# Reading the interface of a minibinder for a DUF1642 protein

Target, a bacterial DUF1642 domain-containing protein (possibly one domain of it): MDNLVAVNKIDSLVEEKVELLINNQKVVAFNASPQELEIGEEYKAEIDIFTNDFLEITEQKNEQIKRIEHLNNFSYMLLGELLEDNVLDVGFFITSDLLEDYEHLVGHYISFEVDRLQIYCES

Starting minibinder, 67 residues: PEERIEFIKELRRNLRSFLHRIFSELMGKFEAKNPDPKEVKKAKRKLRRIMAQIQYDLIDPLRELLV

The site combined acidic loop residues (Glu15, Glu16) and their nonpolar neighbours (Leu13, Val14), a loop at Ala32 to Pro34, strands bearing Phe30, Glu46, Phe50 and Tyr120, and helical Asp97 and Leu98. The binder faced it with helix 1, including positions 9 to 20, and helix 2, including positions 44 to 66.

All structures and binding effects here were computed, not measured. Each mutant carried two binder edits and was compared with the baseline, the best design up to that point.

## 1. p.Lys46Arg and p.Ala52Leu

In helix 2, Lys46 grazed target Asp97 and Ala52 rested against target Phe50. The mutant ranked lower. Arg46 remained peripheral, while Leu52 left Phe50 for target Ala32 and Gln118, and binder Gln55 lost target Phe30. Leucine may have been too bulky to sit where alanine had.

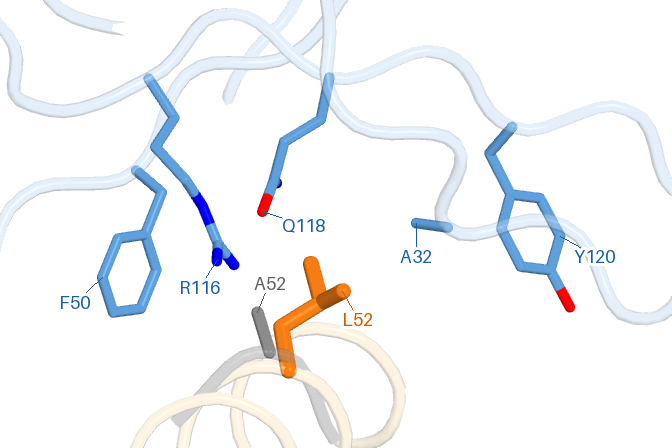
p.Ala52Leu near target Ala32, Phe50 and Gln118, with the old side chain gray, the new one orange and target residues blue. Dashes in these pictures mark polar contacts in a single prediction; the text follows the consensus of the predictions, so the two can differ.

## 2. p.Arg12Lys and p.Arg63Glu

Arg12 in helix 1 formed a salt bridge with target Glu16, and Arg63 in helix 2 lay against target Val14. The modelled interface improved, and this mutant became the baseline. Both contacts survived, although Glu63 brought a like charge near Glu16. Binder Arg16 gained hydrogen bonds to the backbone of target Asn31 and Ser33, which may have outweighed that repulsion.

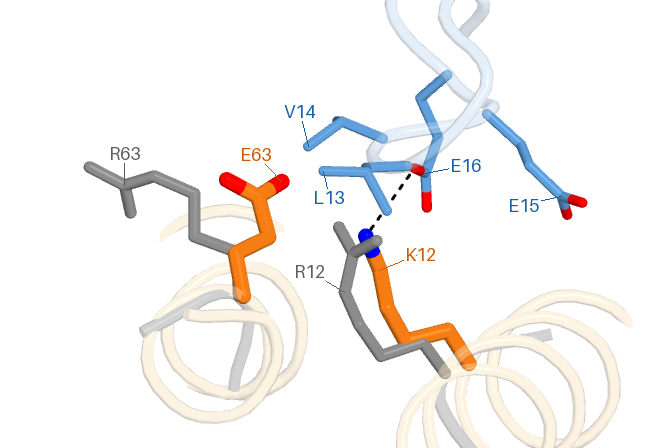
p.Arg12Lys and p.Arg63Glu beside target Val14 and Glu16.

## 3. p.Arg16Asn and p.Tyr56Leu

Arg16 packed and paired its charge with target Glu16 while bonding to the target backbone; Tyr56 lay against target Phe50 and Asn52. This mutant was expected to be a much weaker binder. Asn16 kept only a hydrogen bond to Glu16, and Leu56 touched only Phe50. Both shorter side chains gave up packing, so either could have been responsible.

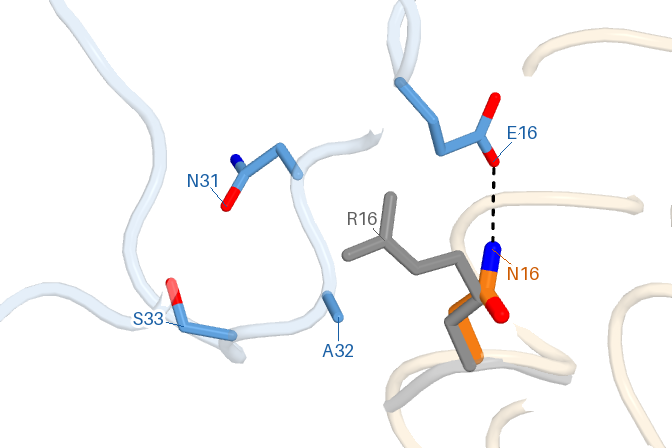
p.Arg16Asn with target Glu16, Asn31 and Ser33.

## 4. p.Arg45Lys and p.Gln55Arg

Arg45 made a salt bridge with target Glu46 and leaned on target Asp97, while Gln55 sat against target Phe30. The modelled interface deteriorated sharply. Lys45 retained only the bridge, and Arg55 left Phe30 to bond with the backbone of target Asn31 to Ser33. The binder shifted, and its Lys9 and Arg13 lost their target partners, suggesting that the new bonds came at the expense of helix 1.

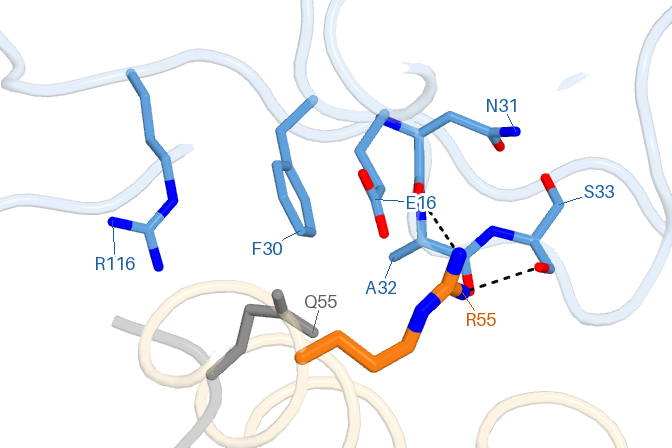
p.Gln55Arg near target Phe30, Asn31, Ala32 and Ser33.

## 5. p.Arg49Val and p.Tyr56Trp

Arg49 packed against target Leu98, and Tyr56 against target Phe50 and Asn52. The ranking hardly moved, so the baseline stayed. Val49 preserved the Leu98 contact, while Trp56 kept both partners and reached target Asp115. Nonpolar packing, rather than charge, may have been the main contribution of position 49.

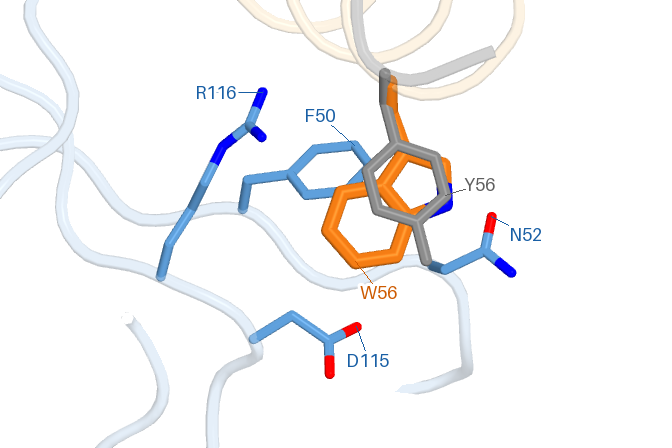
p.Tyr56Trp with target Phe50, Asn52 and Asp115.

## 6. p.Arg45His and p.Ala52Thr

The outgoing Arg45 contacted target Glu46 and Asp97, and Ala52 touched target Phe50. Predicted binding was essentially unchanged. His45 traded the salt bridge for a hydrogen bond to Glu46. Thr52 stayed on Phe50 and bonded to target Gln118 and Tyr120, so gains and losses may have balanced.

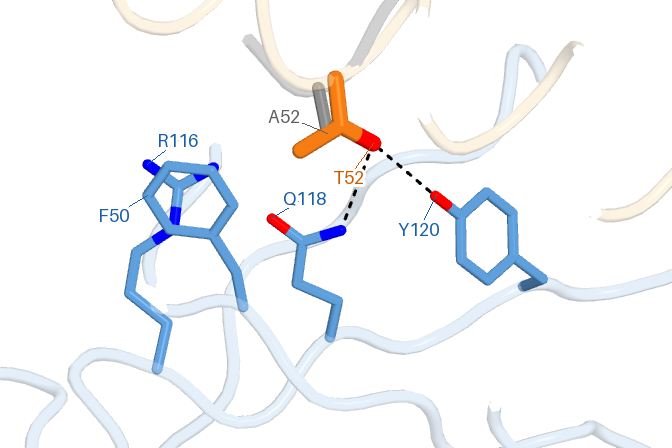
p.Ala52Thr among target Phe50, Gln118 and Tyr120.

## 7. p.Lys9Arg and p.Arg16Leu

Lys9 bonded to the backbone of target Ser12 and packed on target Leu13; Arg16 linked target Glu16, Asn31 and Ser33. The mutant ranked far lower. Arg9 reproduced lysine's contacts, but Leu16 only brushed Glu16. The likelier cause was leucine, which cannot donate side-chain hydrogen bonds to a carboxylate or backbone.

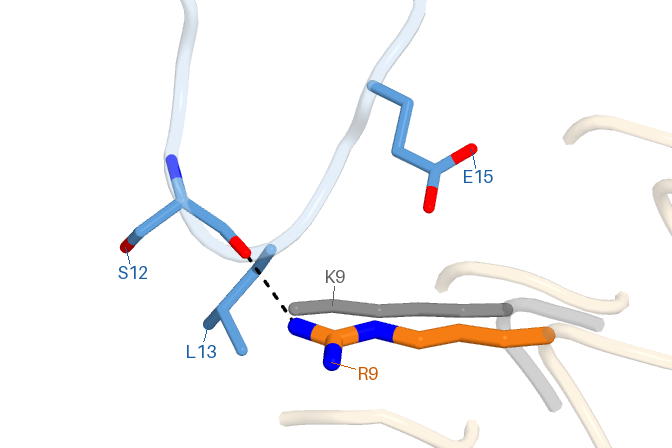
p.Lys9Arg beside target Ser12 and Leu13.

## 8. p.Arg49Lys and p.Glu63Ala

Arg49 and Glu63 lay against target Leu98 and Val14, respectively. A weaker binder was predicted. Lys49 turned to a salt bridge with target Asp48, Ala63 had no stable partner, and the binder moved. The new charge pair apparently could not repay the lost packing, which included binder Ala52 on target Phe50.

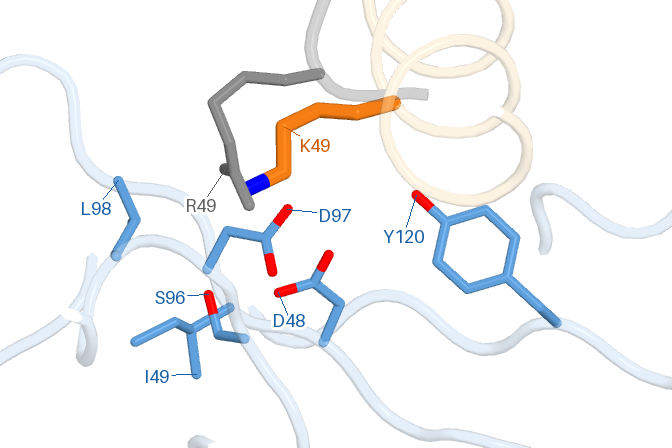
p.Arg49Lys near target Asp48 and Leu98.

## 9. p.Arg16His and p.His20Met

Arg16 held target Glu16 and the Asn31 and Ser33 backbone, while His20, further along helix 1, covered target Ser33 and Pro34. The modelled interface deteriorated. His16 lost Glu16 and merely skimmed target Ala32 to Pro34; Met20 kept only Pro34. Together they probably loosened the hold on both loops.

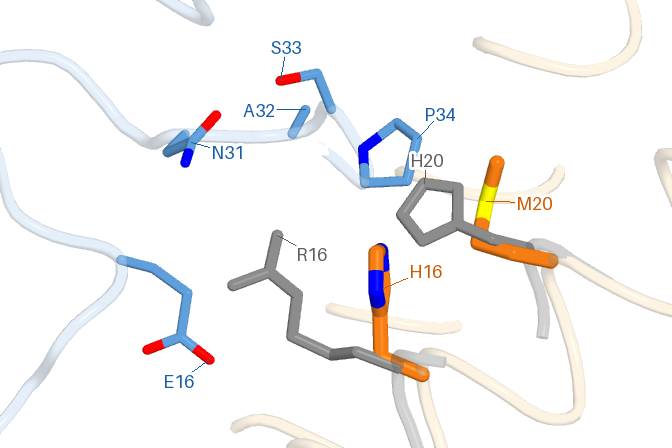
p.Arg16His and p.His20Met with target Glu16, Ser33 and Pro34.

## 10. p.Lys9Leu and p.Leu66Arg

Lys9 and Leu66 packed on target Leu13 from different helices, and Lys9 also bonded to target Ser12. This pair ranked lower. Leu9 made only glancing contacts, while Arg66 replaced packing with a bond to the Leu13 backbone. Poorer coverage of that nonpolar side chain was a plausible cost.

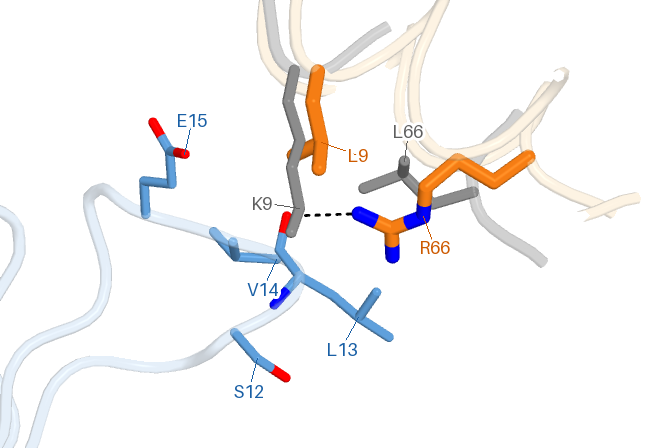
p.Lys9Leu and p.Leu66Arg around target Ser12 and Leu13.

## 11. p.Arg16Gln and p.Arg48Met

Arg16 engaged target Glu16 and nearby backbone; Arg48 formed a salt bridge with target Glu46 and lay on target Tyr120. The mutant ranked about level with the baseline. Gln16 both packed against and hydrogen-bonded to Glu16, a combination that asparagine, leucine and histidine had missed. Met48 kept Tyr120. With packing preserved, these two salt bridges appeared dispensable, as did the backbone bonds from position 16.

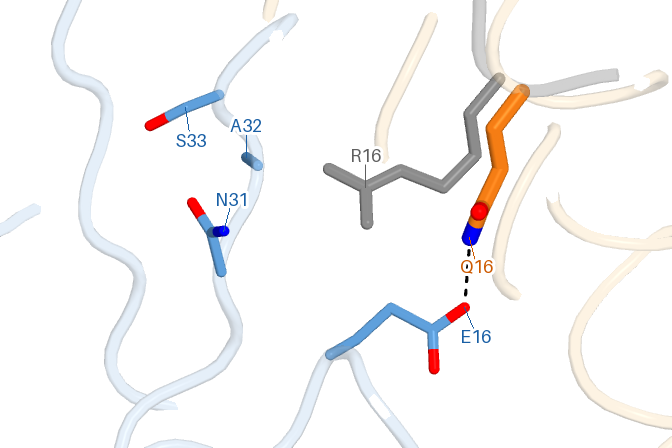
p.Arg16Gln with target Glu16, Asn31 and Ser33.

## 12. p.Lys9Val and p.Arg49Ser

Lys9 contacted target Ser12 and Leu13, and Arg49 reached target Leu98. The mutant was expected to bind more weakly. Val9 scarcely met Leu13 and lost the backbone bond, while Ser49 had no lasting contact. Both replacements were probably too short for these partners.

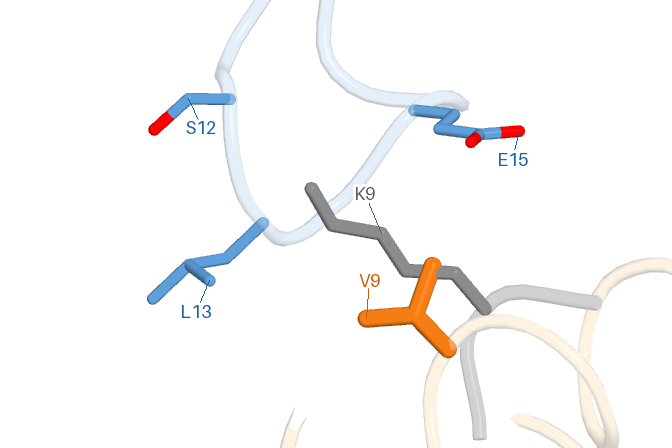
p.Lys9Val near target Ser12 and Leu13.

## 13. p.His20Phe and p.Gln53Arg

His20 rested on target Ser33 and Pro34; Gln53 packed on target Phe50 and bonded to target Asn52. The modelled interface neither improved nor deteriorated appreciably. Phe20 extended its coverage to target Ala32, and Arg53 added a bond to the target Thr51 backbone. The contacts did not explain why these additions brought no gain, and neither edit was carried forward.

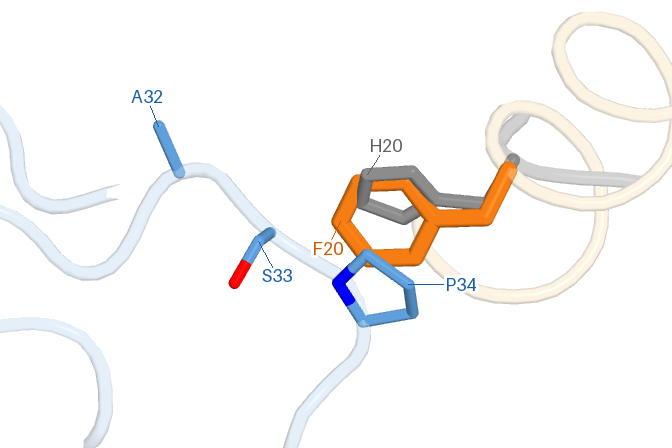
p.His20Phe against target Ala32, Ser33 and Pro34.

## 14. p.Lys9Arg and p.Arg49Glu

Again, Lys9 touched target Ser12 and Leu13, and Arg49 touched target Leu98. The result ranked lower. Arg9 kept the Ser12 bond but this time lost Leu13, and Glu49 only grazed Leu98. Besides the reduced packing, a negative charge may have been unwelcome near target Asp48 and Asp97.

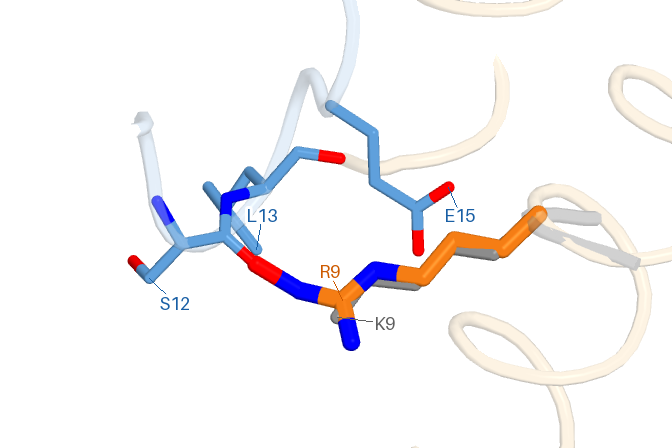
p.Lys9Arg with target Ser12, Leu13 and Glu15.

## 15. p.Gln55Lys and p.Leu66Ile

Gln55 packed on target Phe30 and Leu66 on target Leu13. Predicted binding became much weaker. Lys55 kept Phe30 and reached target Glu16, Asn31 and Ser33, the partners of binder Arg16, while Ile66 lost contact. The binder shifted, breaking polar contacts from its Lys9, Lys12 and Arg13. As in mutant 4, a long cation at position 55 may have displaced helix 1.

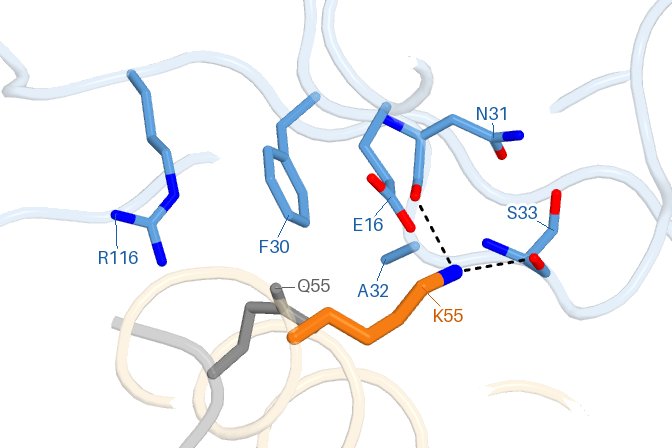
p.Gln55Lys among target Glu16, Phe30, Asn31 and Ser33.

## 16. p.Arg13Ala and p.His20Ala

In helix 1, Arg13 paired with target Glu15 and His20 covered target Ser33 and Pro34. The modelled interface deteriorated. Ala13 made no steady contact, and Ala20 touched only Pro34. Trimming to methyl groups removed both a salt bridge and some loop packing, and either loss could have mattered.

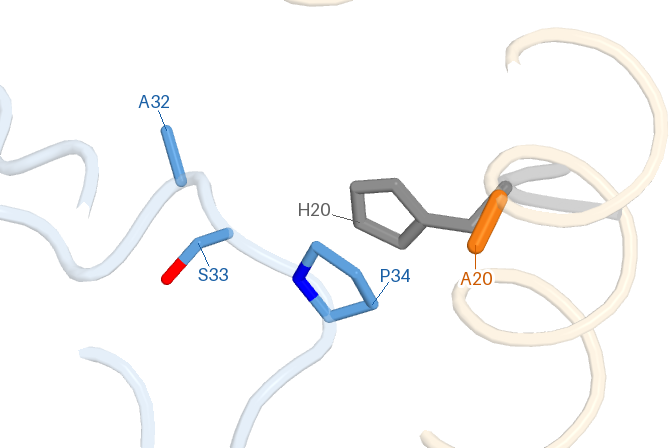
p.His20Ala beside target Ser33 and Pro34.

## 17. p.Arg49Tyr and p.Leu66Glu

Arg49 and Leu66 each lay against a target leucine, Leu98 and Leu13 respectively. The mutant ranked lower. Tyr49 kept Leu98 and added target Phe50 and the Thr51 backbone, whereas Glu66 lost hold of the target. Putting a carboxylate in place of a nonpolar contact was the more obvious liability, though tyrosine was not tested alone.

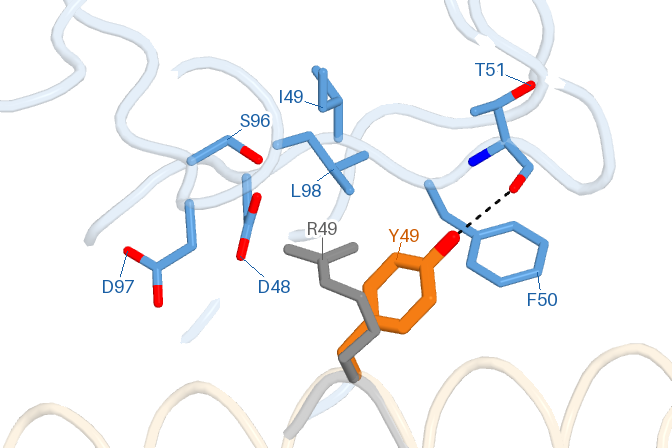
p.Arg49Tyr with target Phe50, Thr51 and Leu98.

## 18. p.His20Phe and p.Glu63Asn

His20 lay on target Ser33 and Pro34, while Glu63 packed on target Val14 close to the like charge of target Glu16. This mutant was expected to be a stronger binder and became the baseline. Phe20 again added target Ala32. Asn63 kept Val14 and hydrogen-bonded to Glu16, turning repulsion into attraction. Since Phe20 had brought no net gain in mutant 13, Asn63 was the likelier contributor, although the accompanying edits differed.

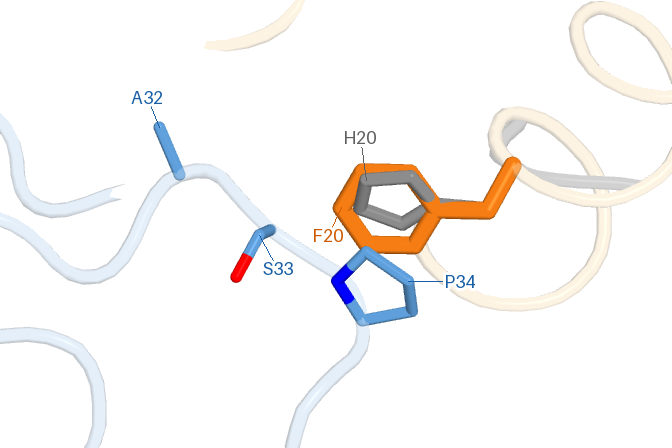
p.His20Phe over target Ala32, Ser33 and Pro34.

## 19. p.Asn14Thr and p.Ala52Asp

Asn14 in helix 1 had no steady target partner, and Ala52 touched target Phe50. The ranking was about the same, leaving the baseline in place. Thr14 also stayed out of contact. Asp52 kept Phe50 and bonded to target Gln118 and Tyr120, a benefit perhaps cancelled by repulsion from target Asp48.

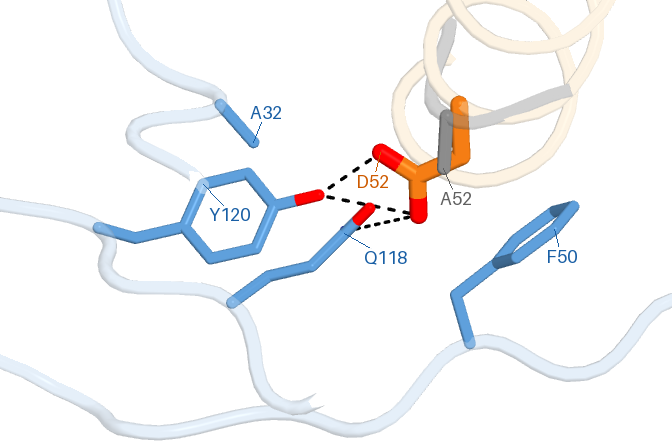
p.Ala52Asp among target Phe50, Gln118 and Tyr120.

## What the predictions favor

Mutant 18 was the best design overall. It ranked higher than the start, had a confidently predicted interface, and carried p.Arg12Lys, p.His20Phe and p.Arg63Asn, the last by way of glutamate.

Final sequence: PEERIEFIKELKRNLRSFLFRIFSELMGKFEAKNPDPKEVKKAKRKLRRIMAQIQYDLIDPLNELLV

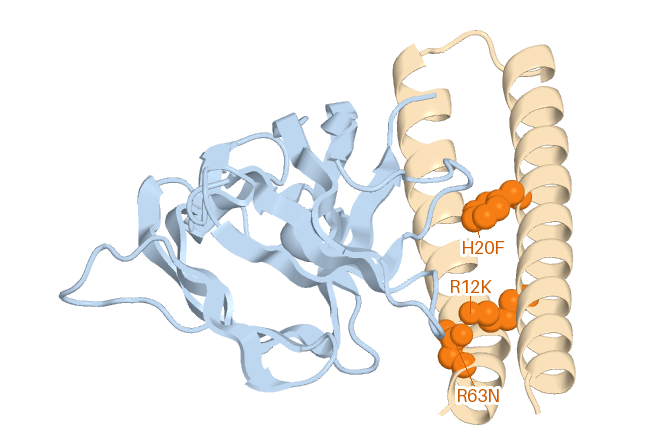
The final complex, with the target pale blue, the binder pale orange and side chains differing from the start as orange spheres.

Because edits came in pairs, preferences at single positions remain inferences. On binder helix 1, the predictions favor Lys9 against target Ser12 and Leu13, and cations at 12 and 13 facing target Glu16 and Glu15. Position 16 suited a long hydrogen-bond donor, arginine or glutamine, that also packed on target Glu16. Position 20 suited a ring spanning target Ser33 and Pro34.

On helix 2, they favor packing from position 48 on target Tyr120, from 49 on target Leu98, and from Leu66 on target Leu13. Target Phe50 was best met by a compact residue at 52 and an aromatic at 56. Neutral amides suited position 55, against target Phe30, and position 63, between target Val14 and Glu16.

The predictions argue against long cations at 55, leucine at 52, short or nonpolar replacements at 9 and 16, and swapping nonpolar packing for extra polar bonds, especially when the binder must shift to make them.